Side-chain replacements in a minibinder for a DUF2188 protein

The target, a DUF2188 domain-containing protein from Phenylobacterium sp.: MFDFTVRARSGHWVLQDAEAGDLGAYETHQEALAAASDWVRLIEMPWPILVCDEDGEWRQTIVEPTRPH

The starting binder, 78 residues long: MRRRELRRRVREISRRVDRMSKEEAADIARELLDFLERDFGAAPFAYLSSVARDERSPREEIIRILRFAIRVLNRILA

Computed backbone of the complex, before any changes:
Amino acid sequence: MFDFTVRARSGHWVLQDAEAGDLGAYETHQEALAAASDWVRLIEMPWPILVCDEDGEWRQTIVEPTRPH
Amino acid sequence: MRRRELRRRVREISRRVDRMSKEEAADIARELLDFLERDFGAAPFAYLSSVARDERSPREEIIRILRFAIRVLNRILA
Repeated sequence: MFDFTVRARSGHWVLQDAEAGDLGAYETHQEALAAASDWVRLIEMPWPILVCDEDGEWRQTIVEPTRPH
Repeated sequence: MRRRELRRRVREISRRVDRMSKEEAADIARELLDFLERDFGAAPFAYLSSVARDERSPREEIIRILRFAIRVLNRILA
């Protein structure tokens, strides 16, 4: 079970898993989202990601894996 | 051949994770992360690898990383 979150942290952005904790830290929101997308692609399934945007609003985004079809 | 062998290795590791010392868990976490980096690129795993190599990391953090690597491998080897 994977439960990814992208959130702001003291001047940077982090990607977290609910059980593992921090998976990475990034200078920009876009870099953190790209990292989350890389993980979704790696596990090969659509996965909801909880995202805090740059305005501080929380939303859930579902990332589709890029599959070799 | 390599896929079946890796599945067996991951299953064996999963059984023992709770009993591992910090040093053993860190060695195995690095092994699994190195494998993932070769197949999927280093960028997603760079932070986790740095924590696994840092001698100051607490055992609990190493165990969480090892369990995470196992979850990833179980997913992609399924």

The site on the target combines helix residues W39, L42 and I43, strand residues including F4, D17, A20 and D22 to G24, and loop residues including M1, F2, E19 and E44. All structures and binding effects here are computed, not measured. Each round makes replacements in the parent sequence, the best binder up to that point.

What does Y47T do in binder helix 3, where the tyrosine lies against target D22, L23 and G24?

Prediction: Essentially no change, so the parent stays. Threonine touches only target L23 but hydrogen-bonds to its backbone, which may offset losing the ring.

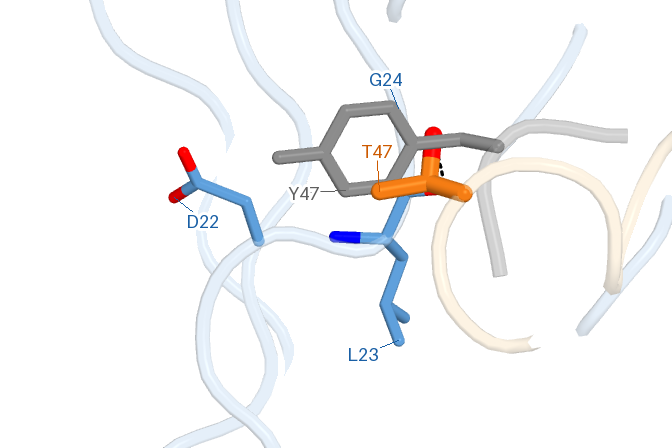
Y47T beside target D22, L23 and G24, with the old side chain gray, the new one orange and target residues blue. Dashes in these pictures mark polar contacts in a single prediction; the text follows the consensus of the predictions, so the two can differ.

What if Y47T is joined by R71D? Binder R71, in helix 4, forms salt bridges with target D17 and E19, touches F2 and hydrogen-bonds to the M1 backbone.

Prediction: The pair is disfavored by the calculation, and no reliable complex emerges. Since Y47T alone is neutral, the likely cause is aspartate facing two acidic target residues.

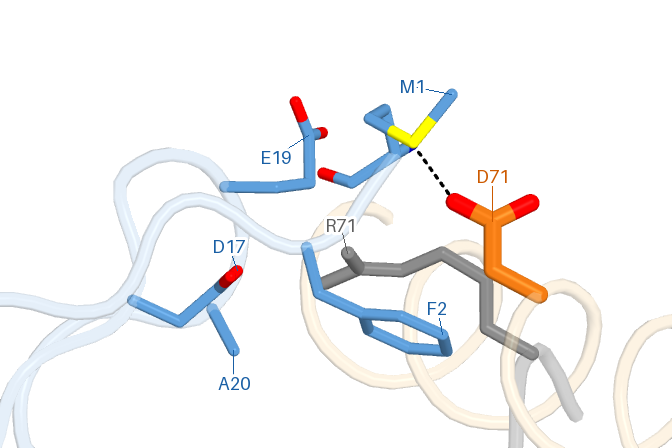
R71D with target M1, F2, D17, E19 and A20.

How does Y47P/R71D fare, replacing the same strand-facing tyrosine and salt-bridging arginine?

Prediction: A large loss, without a dependable binding pose. Proline may distort helix 3, adding to the probable charge repulsion.

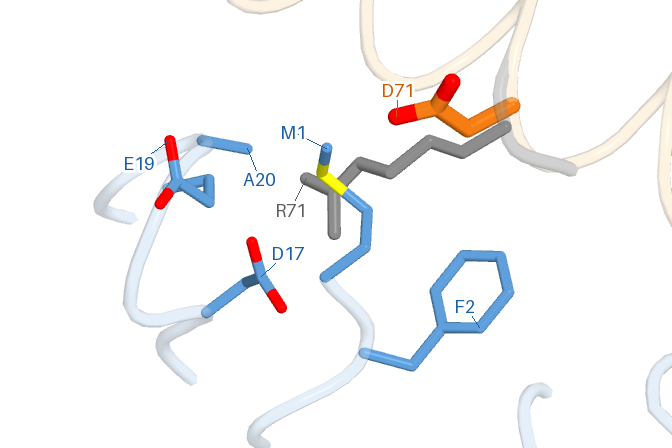
R71D near target M1, F2, D17, E19 and A20.

What about F45L/I76D? Binder F45, in helix 3, contacts target W39 and L42, while I76, in helix 4, touches L42.

Prediction: The calculation finds little difference, and the parent is kept. Leucine retains target W39 and aspartate still meets L42, though opposing effects could be hidden in the pair.

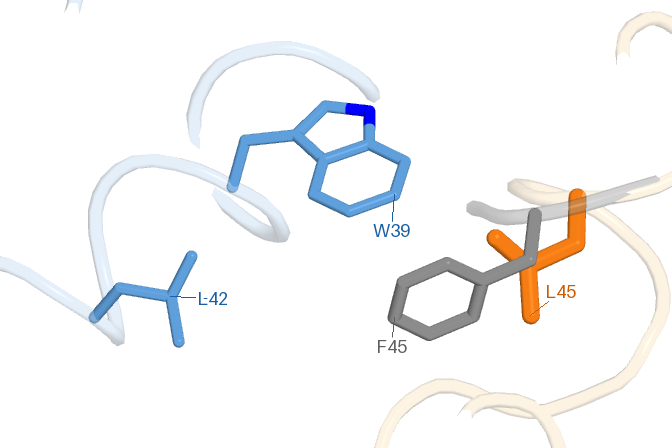
F45L with target W39 and L42.

What follows from F40M/R71Y? Binder F40, in helix 2, rests on target L42, and R71 pairs with D17 and E19.

Prediction: Strongly disfavored, with no trustworthy pose. Tyrosine cannot form salt bridges, a plausible cause, but methionine may share the blame.

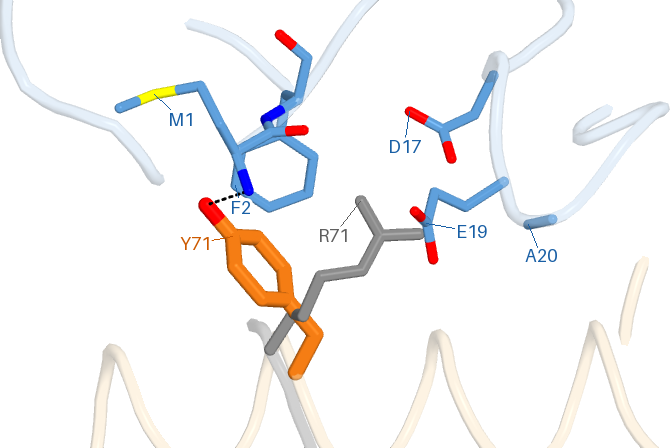
R71Y with target M1, F2, D17, E19 and A20.

How does helix 4 respond to F68Q/V72I? Binder F68 nestles among target F2, F4, D17, A20, L23 and W39, and V72 touches F2 and W39.

Prediction: The loss is large, and the binder cannot be placed with confidence. Polar glutamine probably suits this mostly hydrophobic pocket poorly, although the bulkier isoleucine may also matter.

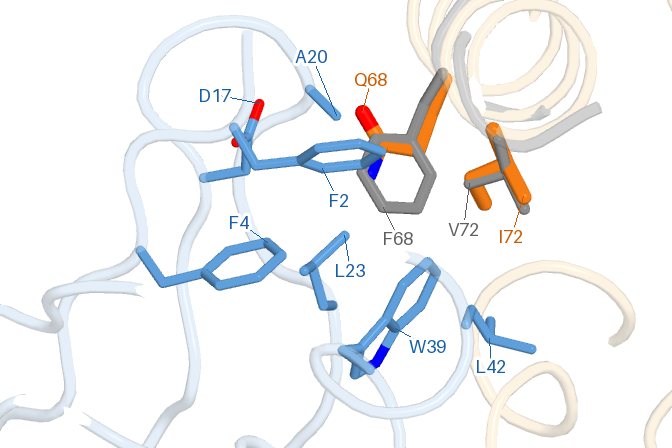
F68Q/V72I among target F2, F4, D17, A20, L23, W39 and L42.

What comes of L6M/V51R, in binder helices 1 and 3, where neither old residue steadily touches the target?

Prediction: The calculation favors the pair, which becomes the parent sequence. Arginine reaches the backbone of target A20 and D22 with hydrogen bonds, while methionine stays off the interface. Those bonds may explain the gain, but neither replacement is tested alone.

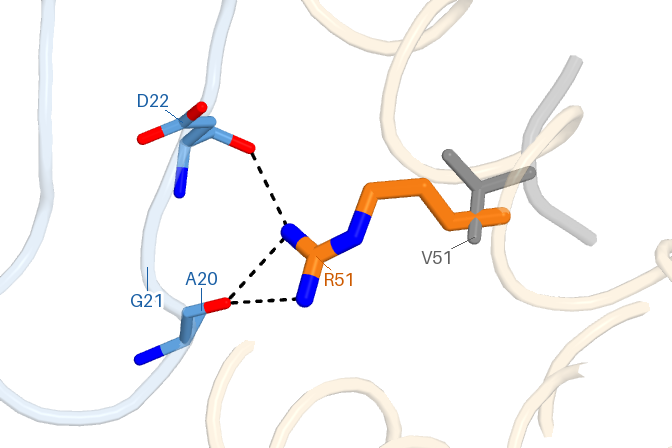
V51R with target A20, G21 and D22.

What is the effect of L48R/F68M? Binder L48, in helix 3, now leans on target L23, and F68 fills the pocket between F2, L23 and W39.

Prediction: A large loss, leaving the pose uncertain. A charge beside target L23 and the absence of the aromatic ring could each disrupt hydrophobic packing.

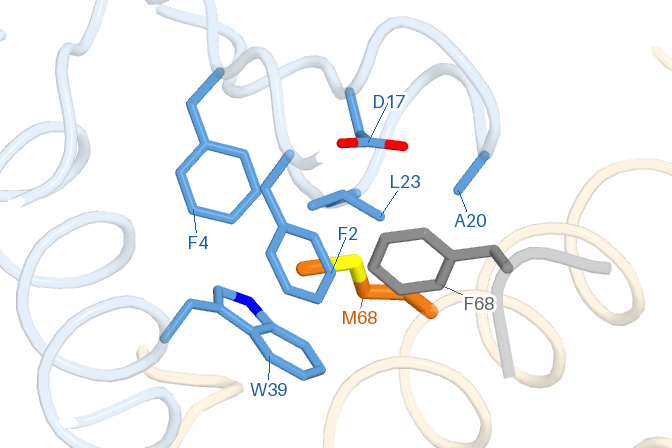
F68M amid target F2, F4, D17, A20, L23 and W39.

What does F45L do by itself, replacing the binder ring that touches target W39 and L42?

Prediction: A large gain, carried forward with L6M/V51R. Leucine keeps target W39, while binder P44 picks up L42, I76 reaches I43 and R64 regains A20, although R51 loses its hydrogen bonds. The smaller side chain may let the helices settle together better. The earlier neutral result could reflect I76D or the different parent.

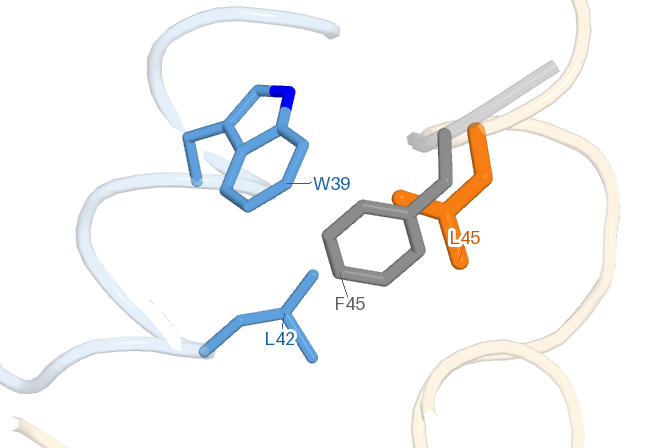
F45L beside target W39 and L42.

How does this parent take Y47T/R67K? Binder Y47 covers target D22 to G24, and R67, in helix 4, has no lasting target contact.

Prediction: The calculation strongly disfavors it. Threonine touches target L23 and G24 without its earlier hydrogen bond, and lysine makes no steady contact. Binder R51 recovers its bonds, but R64 leaves target A20 and I76 leaves I43. This parent may depend more on the tyrosine, though R67K could contribute.

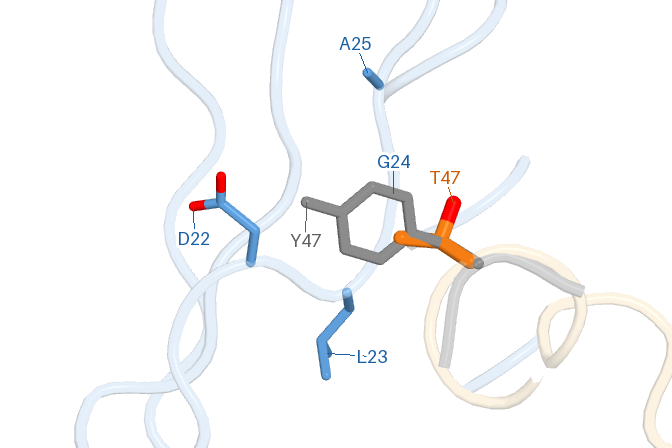
Y47T with target D22, L23, G24 and A25.

What happens with D39R, a charge reversal at a binder helix 2 position that lacks steady target contact?

Prediction: A loss. Arginine also stays clear of the target, and binder I76 slips off target I43. The contacts do not show why.

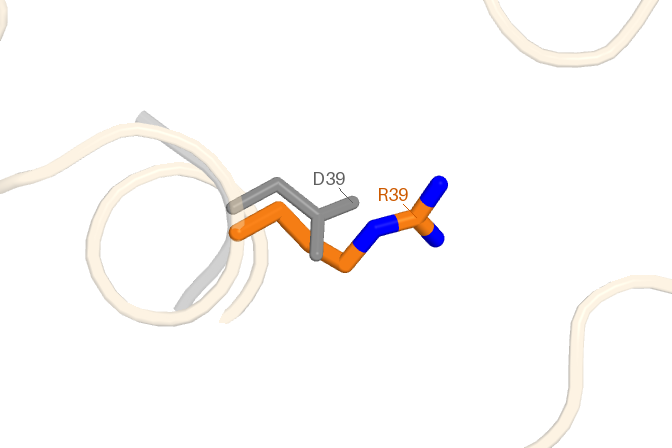
D39R, with no target residue near enough to draw.

What about Y47H/R64I, given that binder Y47 lies along target D22 to G24 and R64, in helix 4, touches A20?

Prediction: Heavily disfavored, with no convincing complex. Histidine may cover the strand less well, and isoleucine removes a positive charge near acidic target residues. Their effects cannot be separated.

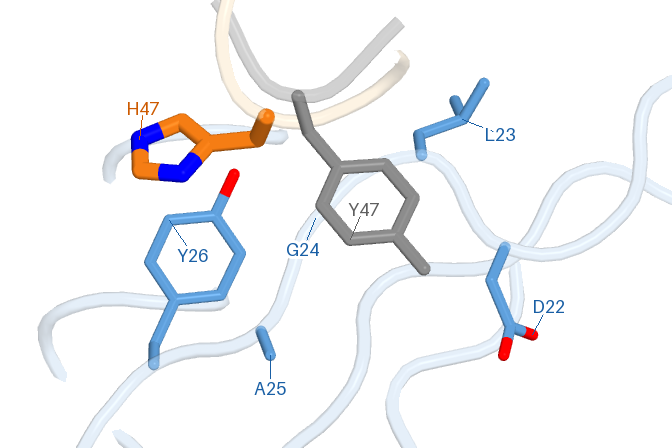
Y47H with target residues D22 to Y26.

How does A25D/Y47T compare? Binder A25, in helix 2, has no steady target contact, while Y47 rests on target D22 to G24.

Prediction: The loss is large. Aspartate remains off the interface, and threonine only grazes target L23 and Y26. Binder L48 loses target L23, and R75 loses its backbone hydrogen bonds. The binder seems to shift, perhaps through the missing ring or an effect of A25D on its fold.

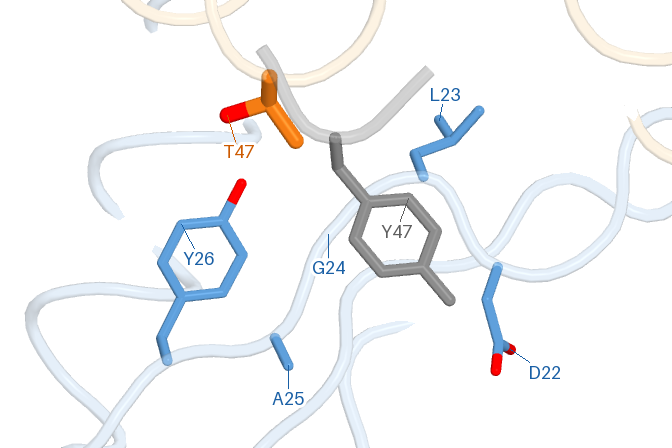
Y47T near target residues D22 to Y26.

What does R75K do in binder helix 4, where arginine contacts target F2 and I43 and hydrogen-bonds to the backbone of I43 and E44?

Prediction: It is disfavored by the calculation. Lysine keeps the charge and the packing but not the hydrogen bonds, and binder I76 loses target I43. Charge alone apparently cannot substitute for arginine's branched hydrogen-bonding tip.

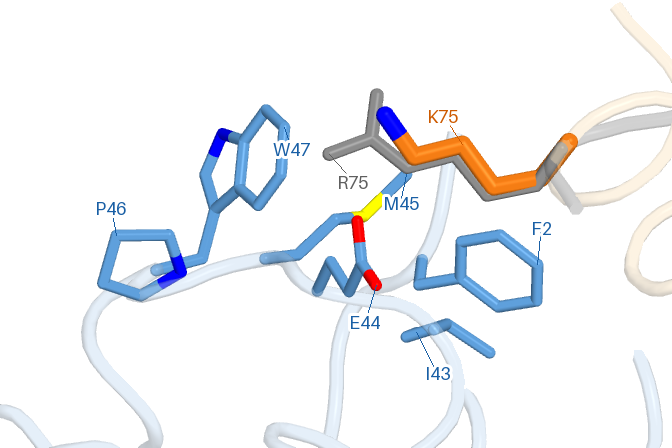
R75K with target F2 and I43 to W47.

What results from R53H/R75H? Binder R53, in helix 3, has no regular target contact, whereas R75 bonds to the backbone of target I43 and E44.

Prediction: A large loss. Binder H53 stays away from the target, and H75 touches target F2 and I43 without hydrogen bonds. Binder R51 regains its bonds, but I76 slides from target I43 to L42, and P44 and R64 lose contacts. Histidine at 75 is probably too short, though R53H may add to the cost.

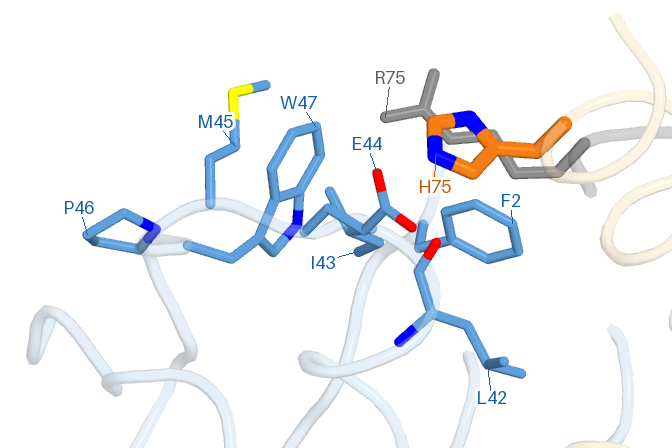
R75H with target F2 and L42 to W47.

How does R75Y fare, replacing the arginine that meets target F2, I43 and E44?

Prediction: The calculation strongly disfavors it. Tyrosine keeps the packing and the bond to target I43, but not that to E44. Binder P44, V72 and I76 lose target L42, W39 and I43 respectively, although L48 gains W39. The rigid ring may push neighboring contacts out of register.

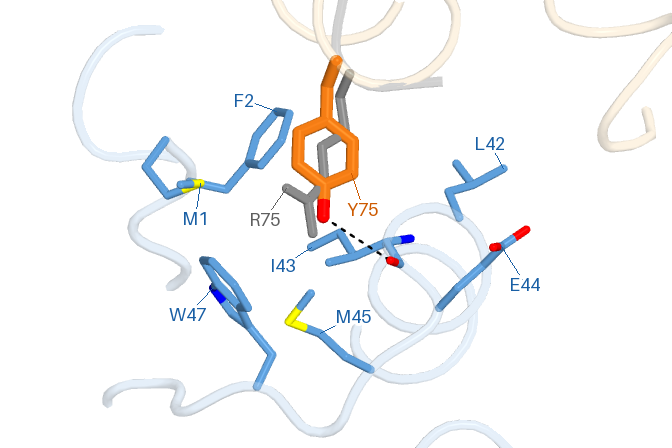
R75Y with target M1, F2, L42 to M45 and W47.

The best design overall carries L6M/F45L/V51R, with a confidently modelled interface and a large predicted gain over the start: MRRREMRRRVREISRRVDRMSKEEAADIARELLDFLERDFGAAPLAYLSSRARDERSPREEIIRILRFAIRVLNRILA

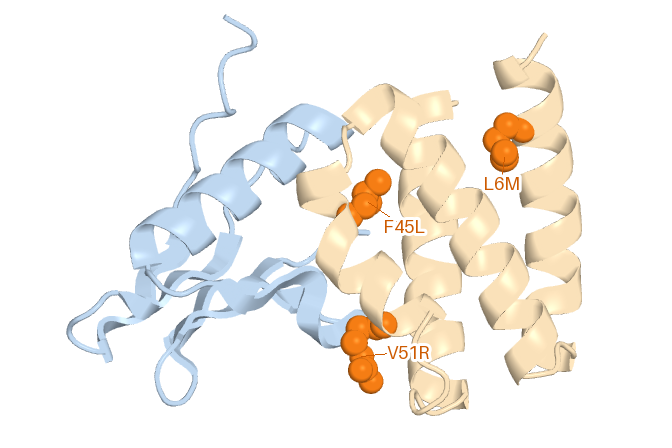
The final complex, with the target pale blue, the binder pale orange and side chains differing from the start as orange spheres.

What does this target want from a binder? The predictions favor a hydrophobic center, with binder F68 in the pocket lined by target F2, F4, L23 and W39, leucine rather than phenylalanine at 45 against W39, and nonpolar F40, P44, L48, V72 and I76 around them. At the edges they favor binder R71 opposite target D17 and E19, R75 bonding to the I43 and E44 backbone, and Y47 along the strand. Arginine at 51 belongs to a favored pair, though its bonds are absent from the final model.

The predictions argue against lysine or rings at 75 and against D39R. On evidence from paired replacements, they also discourage an acidic or uncharged residue at 71, a charge at 48, giving up the ring at 68 and, once L6M/F45L/V51R is in place, shrinking Y47.